Nanobody mutations against a Nitrospira winged helix-turn-helix protein

The target is a winged helix-turn-helix domain-containing protein from Nitrospira sp., possibly just one domain of it. The site spans helices, a strand and nearby loops.

Target sequence: MLRTDALESAIRQELARVGTCTLEELNERVPYYSWNQVFSAVDRLSRAGTVTLQRPDSSDYILSLAPR

Starting nanobody: QVQLQESGGGLVAAGGSLRLSCAASGNSGEILLNGWYRQAPGKERELVASINSGGRTKYADSVKGRFTISRDNAKNTVYLAMASLKPEDTAVYYCAAYVIEPLSGSPNSVRISTYWGQGTQVTVSS

In silico complex, binder last:
């Protein structure tokens, strides 16, 4: 069973490494977690003010660490 | 806001079939992912099946080959076809949707919101 806080930490670490990534890329980077777990974690991180999610004029959704 | 309503649960003999439906209403924004979960008494809720916006599907190992998730975009409805049912499949089944919603204060800012249905009981008798 995979821990929720481990996934949130992995997401933060990946964003710190790459700057931004798409939701599709994020799912590929954490393949031991279900899509549902990833999207639930993004929901929680966004509500906590830790990440931001943007939709520029494309079909991609861009995730990044929230600015301070 | 999105509201989800499950239907199709009931009592069925082992080896039987049921089809669950999950109708979405309200703001029909972009649904990224639909899922079916189940929760048996005394156990944690578990993911059973997922379908993403592109139509790709994933299943828990315990249901592969027996359950099929599908979606009718024209009706905003997600289905779970359950075949070869076993007493172990007895649970309350919940549908979920992961929806992109605008975030106030910026035209490009969005968030993922998670919506749940109220659940439908499936009981498989031996």
């Amino acid at each position: 069973m995979l821990r929720t806080d481990a996934l949130e930490s992995a997401i933060r670490q990946e964003l710190a490494r790459v700057g931004t990534c798409t939701l599709e890329e994020l799912n590929e980077r954490v393949p031991y977690y279900s899509w549902n777990q990833v999207f639930s974690a993004v929901d929680r991180l966004s509500r906590a003010g830790t990440v931001t999610l943007q939709r520029p004029d494309s079909s991609d959704y861009i995730l990044s660490l929230a600015p301070r | 806001q999105v509201q989800l309503q499950e239907s199709g649960g009931g009592l069925v003999a082992a080896g039987g079939s049921l089809r669950l439906s999950c109708a979405a209403s309200g703001n029909s924004g972009e649904i990224l992912l639909n899922g079916w979960y189940r929760q048996a008494p005394g156990k944690e809720r578990e993911l059973v099946a997922s379908i993403n916006s592109g139509g790709r599907t994933k299943y828990a190992d315990s249901v592969k080959g027996r359950f099929t998730i599908s979606r009718d975009n024209a009706k905003n409805t997600v289905y779970l076809a359950m075949a070869s049912l076993k007493p172990e499949d007895t649970a309350v089944y919940y549908c979920a949707a992961y929806v992109i919603e605008p975030l106030s204060g910026s035209p490009n800012s969005v968030r993922i919101s998670t919506y749940w249905g109220q659940g439908t009981q499936v009981t498989v008798s031996s």

Numbering runs sequentially along each chain, not by an antibody scheme. The site's helical part includes target W35, N36, F39, D43 and R47; the strand carries L53 and Q54, and loops supply R55 and Y61. No nanobody here has been made or assayed, and all structures and binding effects are predictions. Mutations are always in the binder, and the starting design is the first running best.

1. L32->A (CDR1) with I112->L (CDR3) ranks lower than the start. The shorter alanine keeps target F39 but no longer reaches Y61. Leucine, branched farther from the backbone than isoleucine, keeps target F39 and V42 but loses L23 and L53. Thinner hydrophobic packing probably outweighs a new salt bridge from binder R56 to target E24.

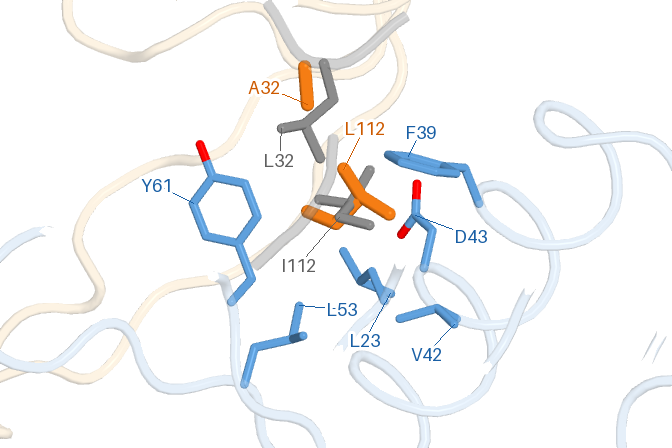
L32->A and I112->L near target F39, L53 and Y61, with old side chains gray, new ones orange and target residues blue. Only one of the repeated predictions is pictured each time, with dashes for its possible hydrogen bonds; the discussion ignores those that don't recur across predictions.

2. V110->A with I112->L, both in CDR3, gives a predicted loss. Binder V110 lies against target L53 and pairs with its backbone; alanine here only grazes it. Binder L112 also loses target L23 and L53, so both positions loosen on the strand, although their shares of the loss are unknown.

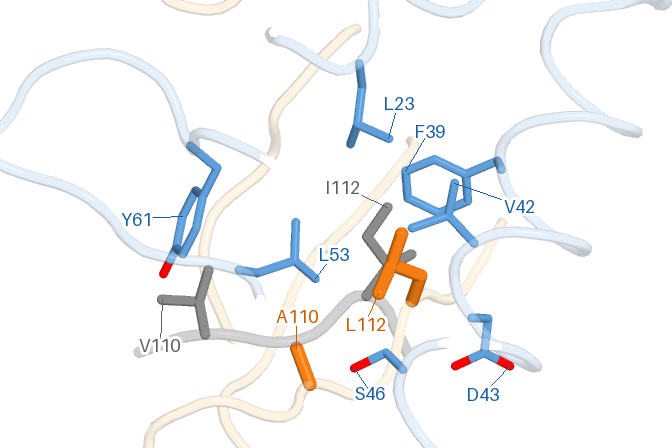
V110->A and I112->L beside target F39, S46 and L53.

3. With L33->N (CDR1) and R111->Y (CDR3), the modelled interaction gets much weaker, and no reliable pose emerges. Binder L33 covers target W35, N36 and F39, a largely aromatic patch that may suit polar asparagine poorly. Tyrosine removes a positive charge near target R47 but adds a bulky ring. Either could be responsible.

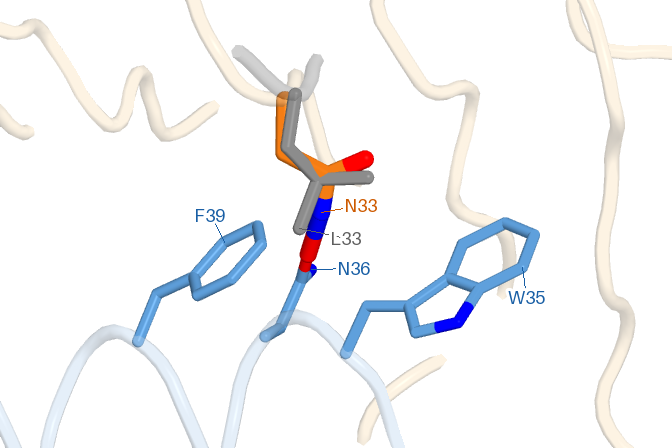
L33->N at target W35, N36 and F39.

4. R56->Y (CDR2) plus Y98->S (CDR3) is inferior by the score, and its placement is uncertain. Binder R56 rests on target W35, while binder Y98 lies across target N36, F39 and S40 and hydrogen-bonds to S40. Serine keeps a hydroxyl but lacks the ring's reach, a plausible cost.

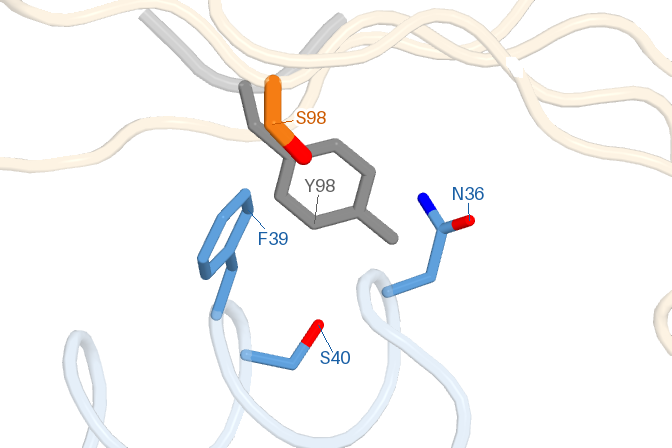
Y98->S at target N36, F39 and S40.

5. The CDR1 mutant L32->F, L33->F is expected to be a much weaker binder. The original leucines flank target F39, with binder L32 reaching target Y61 and binder L33 reaching target W35. Two rigid rings may be too bulky here, though no trustworthy pose is available to show it.

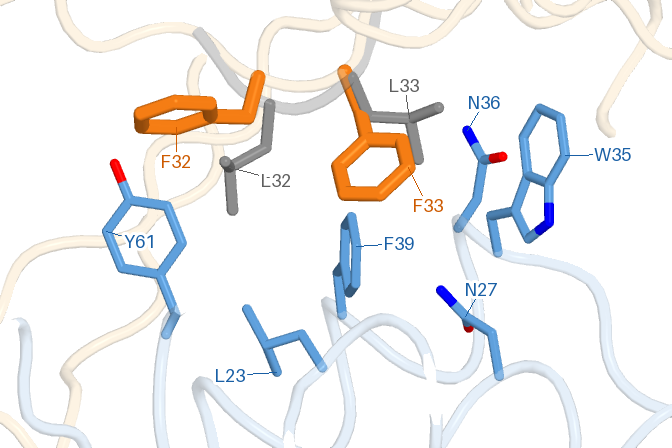
L32->F and L33->F near target W35, F39 and Y61, with the mutant laid onto the earlier pose.

6. R56->H (CDR2) with N108->D (CDR3) ranks about level with the start. Histidine largely gives up arginine's contact with target W35. Aspartate loses packing against target R55 but keeps the hydrogen bond between the backbones, which needs no particular side chain.

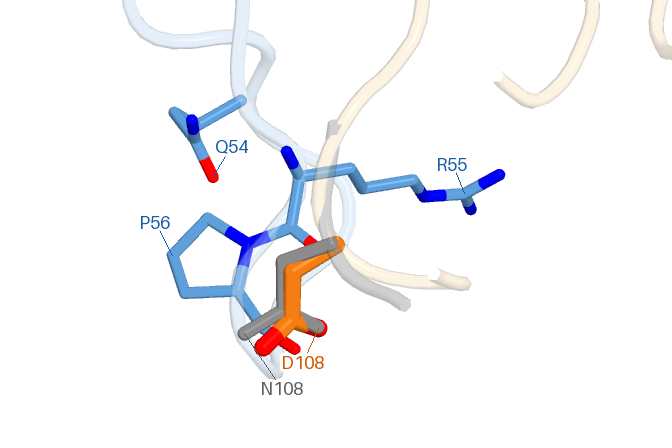
N108->D beside target Q54, R55 and P56.

7. L33->V (CDR1) and R56->Y (CDR2) leave predicted binding essentially unchanged. Valine, smaller but still aliphatic, meets target W35, N36 and F39 as leucine does, and tyrosine takes over arginine's contact with W35. This tolerance casts suspicion on Y98->S in mutant 4.

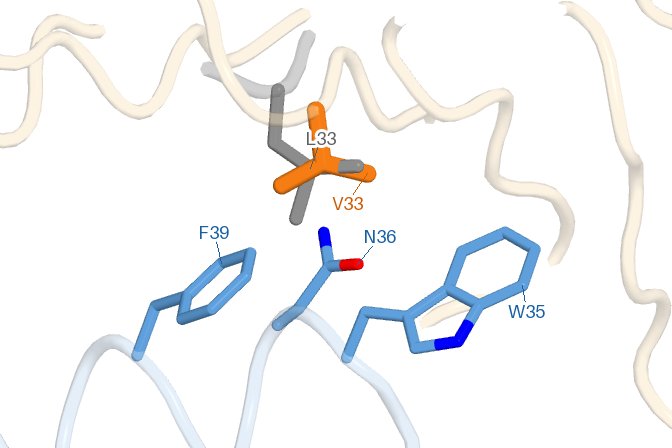
L33->V against target W35, N36 and F39.

8. G35->L (CDR1) with N108->D (CDR3) brings a predicted gain. Glycine scarcely reaches target N36, whereas leucine presses against it, even as binder L47 and S50 lose their contacts there. Binder D108 keeps the backbone bond to target R55. Filling the space beside target N36 is a plausible explanation, though neither mutation is tried alone. Both carry forward in the new running best.

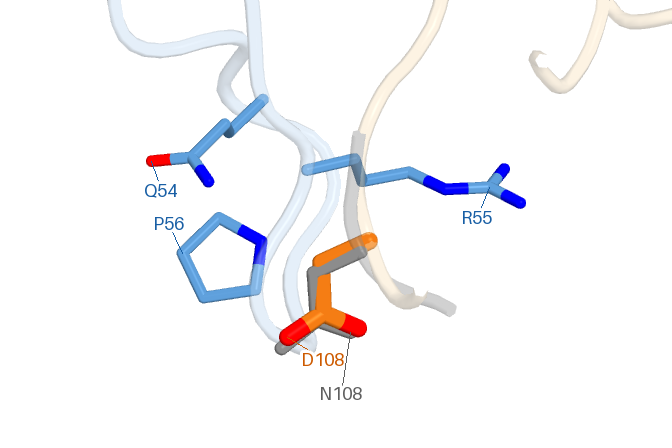
N108->D next to target Q54, R55 and P56.

9. E30->Y (CDR1) with D108->E (CDR3) ranks far below the running best, with no dependable binding geometry. Binder E30 forms a salt bridge with target R55 and a hydrogen bond to Y61; uncharged tyrosine cannot replace the salt bridge. Glutamate lengthens the acid at binder position 108, also beside target R55, and may contribute.

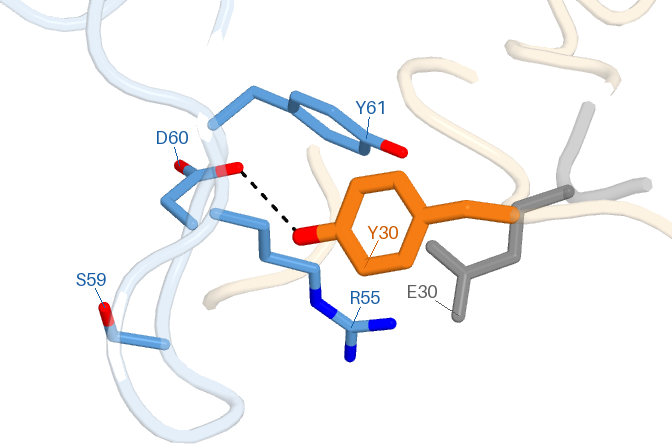
E30->Y near target R55, D60 and Y61.

10. Y98->H and I100->L in CDR3 produce a large predicted loss and an unresolved pose. Histidine is shorter than the tyrosine that hydrogen-bonds to target S40 and the N36 backbone, and may not span them. Leucine reshapes the side chain that meets target Y61.

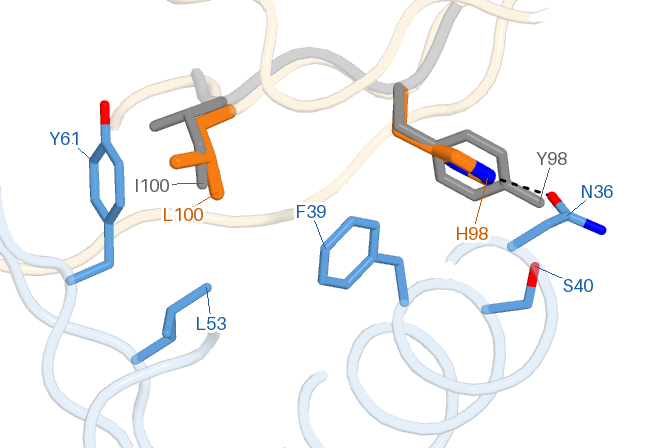
Y98->H and I100->L near target N36, F39, S40 and Y61.

11. The CDR3 pair Y98->S, I112->L is far inferior by the score and cannot be placed with confidence. Both original residues touch target F39, so together the mutations may strip much of the packing around that ring.

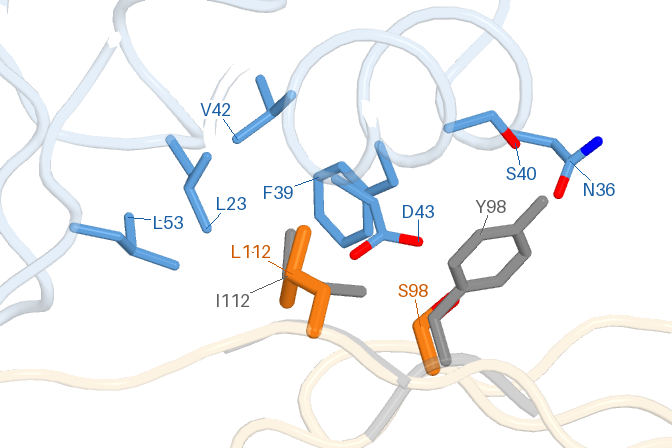
Y98->S and I112->L around target F39, S40 and V42.

12. With K58->Q (CDR2) and V110->A (CDR3), the modelled interaction gets stronger. Glutamine keeps lysine's packing against target W35 and adds a hydrogen bond to its backbone. Unlike in mutant 2, alanine retains the backbone pairing with target L53, and it now touches Y61. Binder I100 picks up target L53, while binder E30 and L32 release target Y61. Alanine's fit seems to depend on its neighbours. Both mutations join the running best.

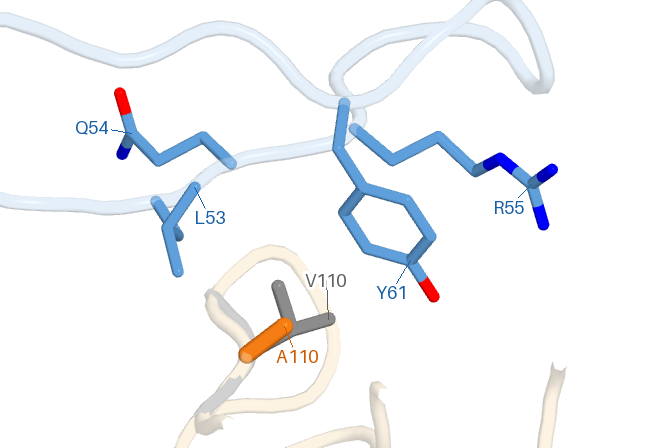
V110->A among target L53, Q54, R55 and Y61.

13. D108->N with I112->L, both in CDR3, is expected to be a weaker binder than mutant 12. Asparagine preserves the backbone bond to target R55, but binder L112 loses target D43 and L53. That lost packing is the likelier cause.

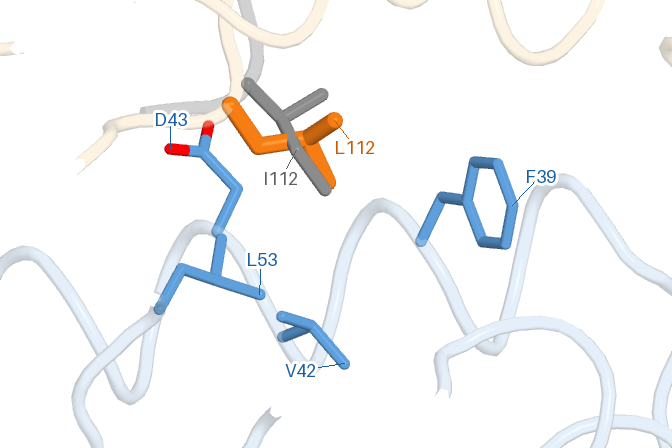
I112->L facing target F39, V42, D43 and L53.

14. R56->M and Q58->D in CDR2 rank much lower. Methionine makes only glancing contact with target W35. The shorter aspartate loses both the packing and the hydrogen bond there, merely brushing target S34. Letting go of the tryptophan at both positions probably explains the drop.

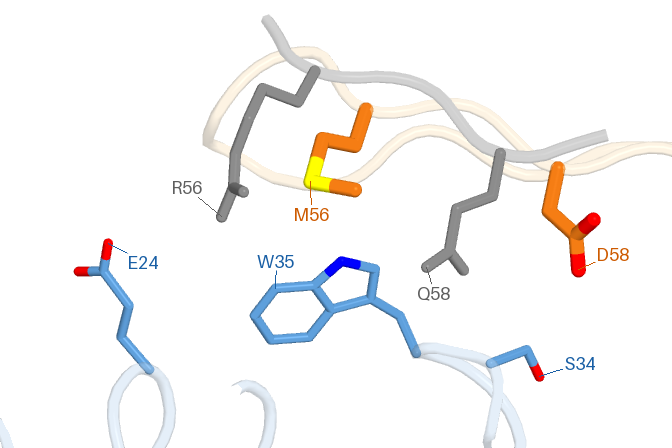
R56->M and Q58->D near target E24, S34 and W35.

15. D108->N with R111->G, both in CDR3, is superior by the score. Binder N108 trades the backbone bond with target R55 for one to Q54. Glycine removes a positive charge beside target R47, and binder L103 now lies against that arginine. New hydrogen bonds join binder S109 to the target L53 backbone and the binder A110 backbone to target S46. Less repulsion and more flexibility may let the loop settle, though the mutations are not separated. This becomes the running best.

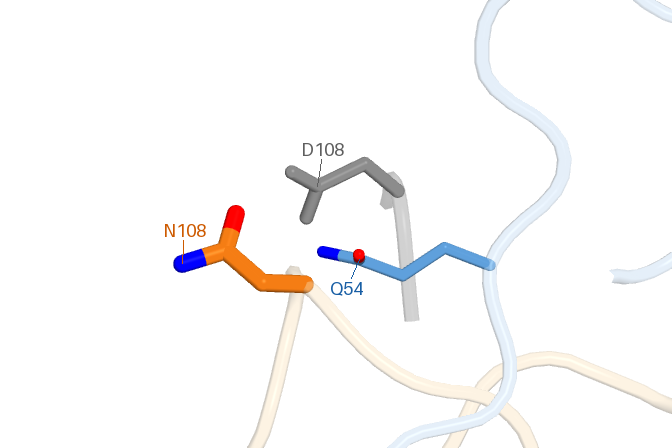
D108->N beside target Q54, with the old binder laid onto the new pose.

16. For S109->T and I112->L in CDR3, the modelled interaction gets far weaker. Binder S109 touches target T52 and hydrogen-bonds to S46 and the L53 backbone. Threonine loses these contacts, perhaps because its extra methyl crowds the spot. Binder L112 keeps its packing partners this time, but the backbone hydrogen bond to target D43 disappears.

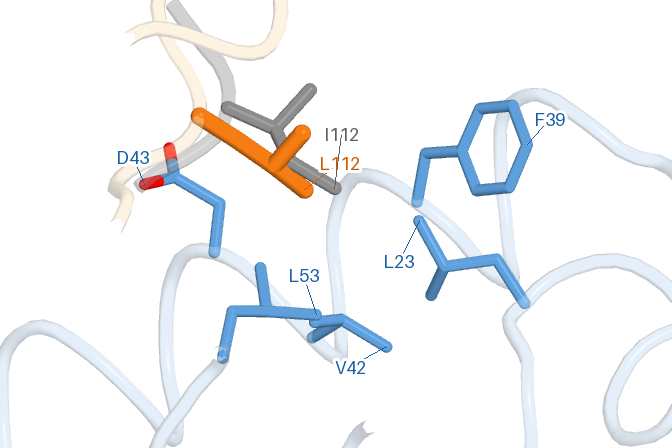
I112->L near target F39, V42, D43 and L53.

17. T57->H (CDR2) with S113->V (CDR3) yields a predicted loss. Binder position 57 only skims target W35 either way. Valine has no hydroxyl to keep serine's hydrogen bond to target R47, and binder L103 also leaves R47, suggesting a loosened loop.

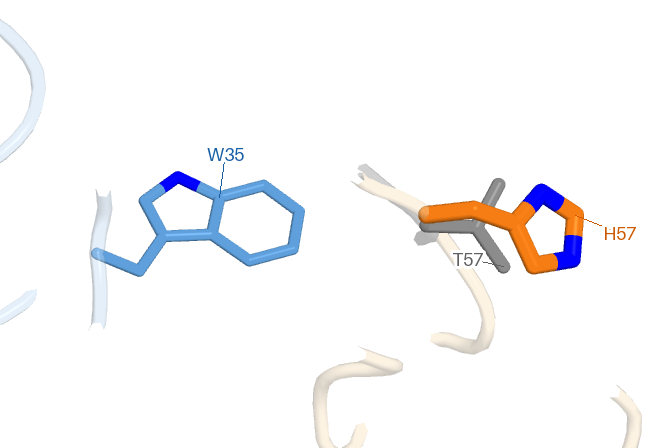
T57->H beside target W35.

Mutant 15 is the overall best, ranking far above the start with a confidently modelled interface. It carries G35->L, K58->Q, V110->A and R111->G; position 108 is back to asparagine.

Final nanobody: QVQLQESGGGLVAAGGSLRLSCAASGNSGEILLNLWYRQAPGKERELVASINSGGRTQYADSVKGRFTISRDNAKNTVYLAMASLKPEDTAVYYCAAYVIEPLSGSPNSAGISTYWGQGTQVTVSS

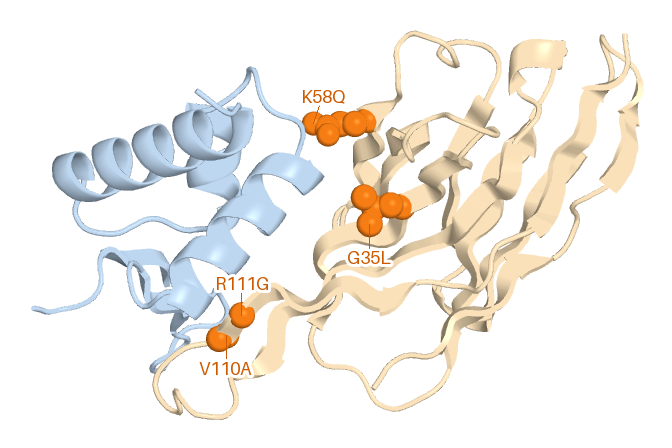
The final complex, with the target pale blue, the binder pale orange and side chains that differ from the start as orange spheres.

Because mutations come in pairs, preferences at single positions remain inferences. Around target F39, the predictions favor aliphatic side chains at binder 32 and 33 (leucine, with valine tolerated at 33), tyrosine at 98 reaching target S40, and isoleucine at 112. Every mutant with I112->L or a replaced Y98 ranks lower. At target W35 and N36, they favor binder Q58 for its hydrogen bond and binder L35 for packing, while binder 56 is more permissive.

Along the target strand and neighbouring helix, the predictions favor small residues at binder 109 to 111 (serine, alanine, glycine), with backbone pairing to target L53. Binder E30 supplies an acid for target R55, and binder S113 a hydroxyl for target R47. They disfavor paired aromatics at binder 32 and 33, asparagine at 33, aspartate at 58, threonine at 109 and, more tentatively, a positive charge facing target R47.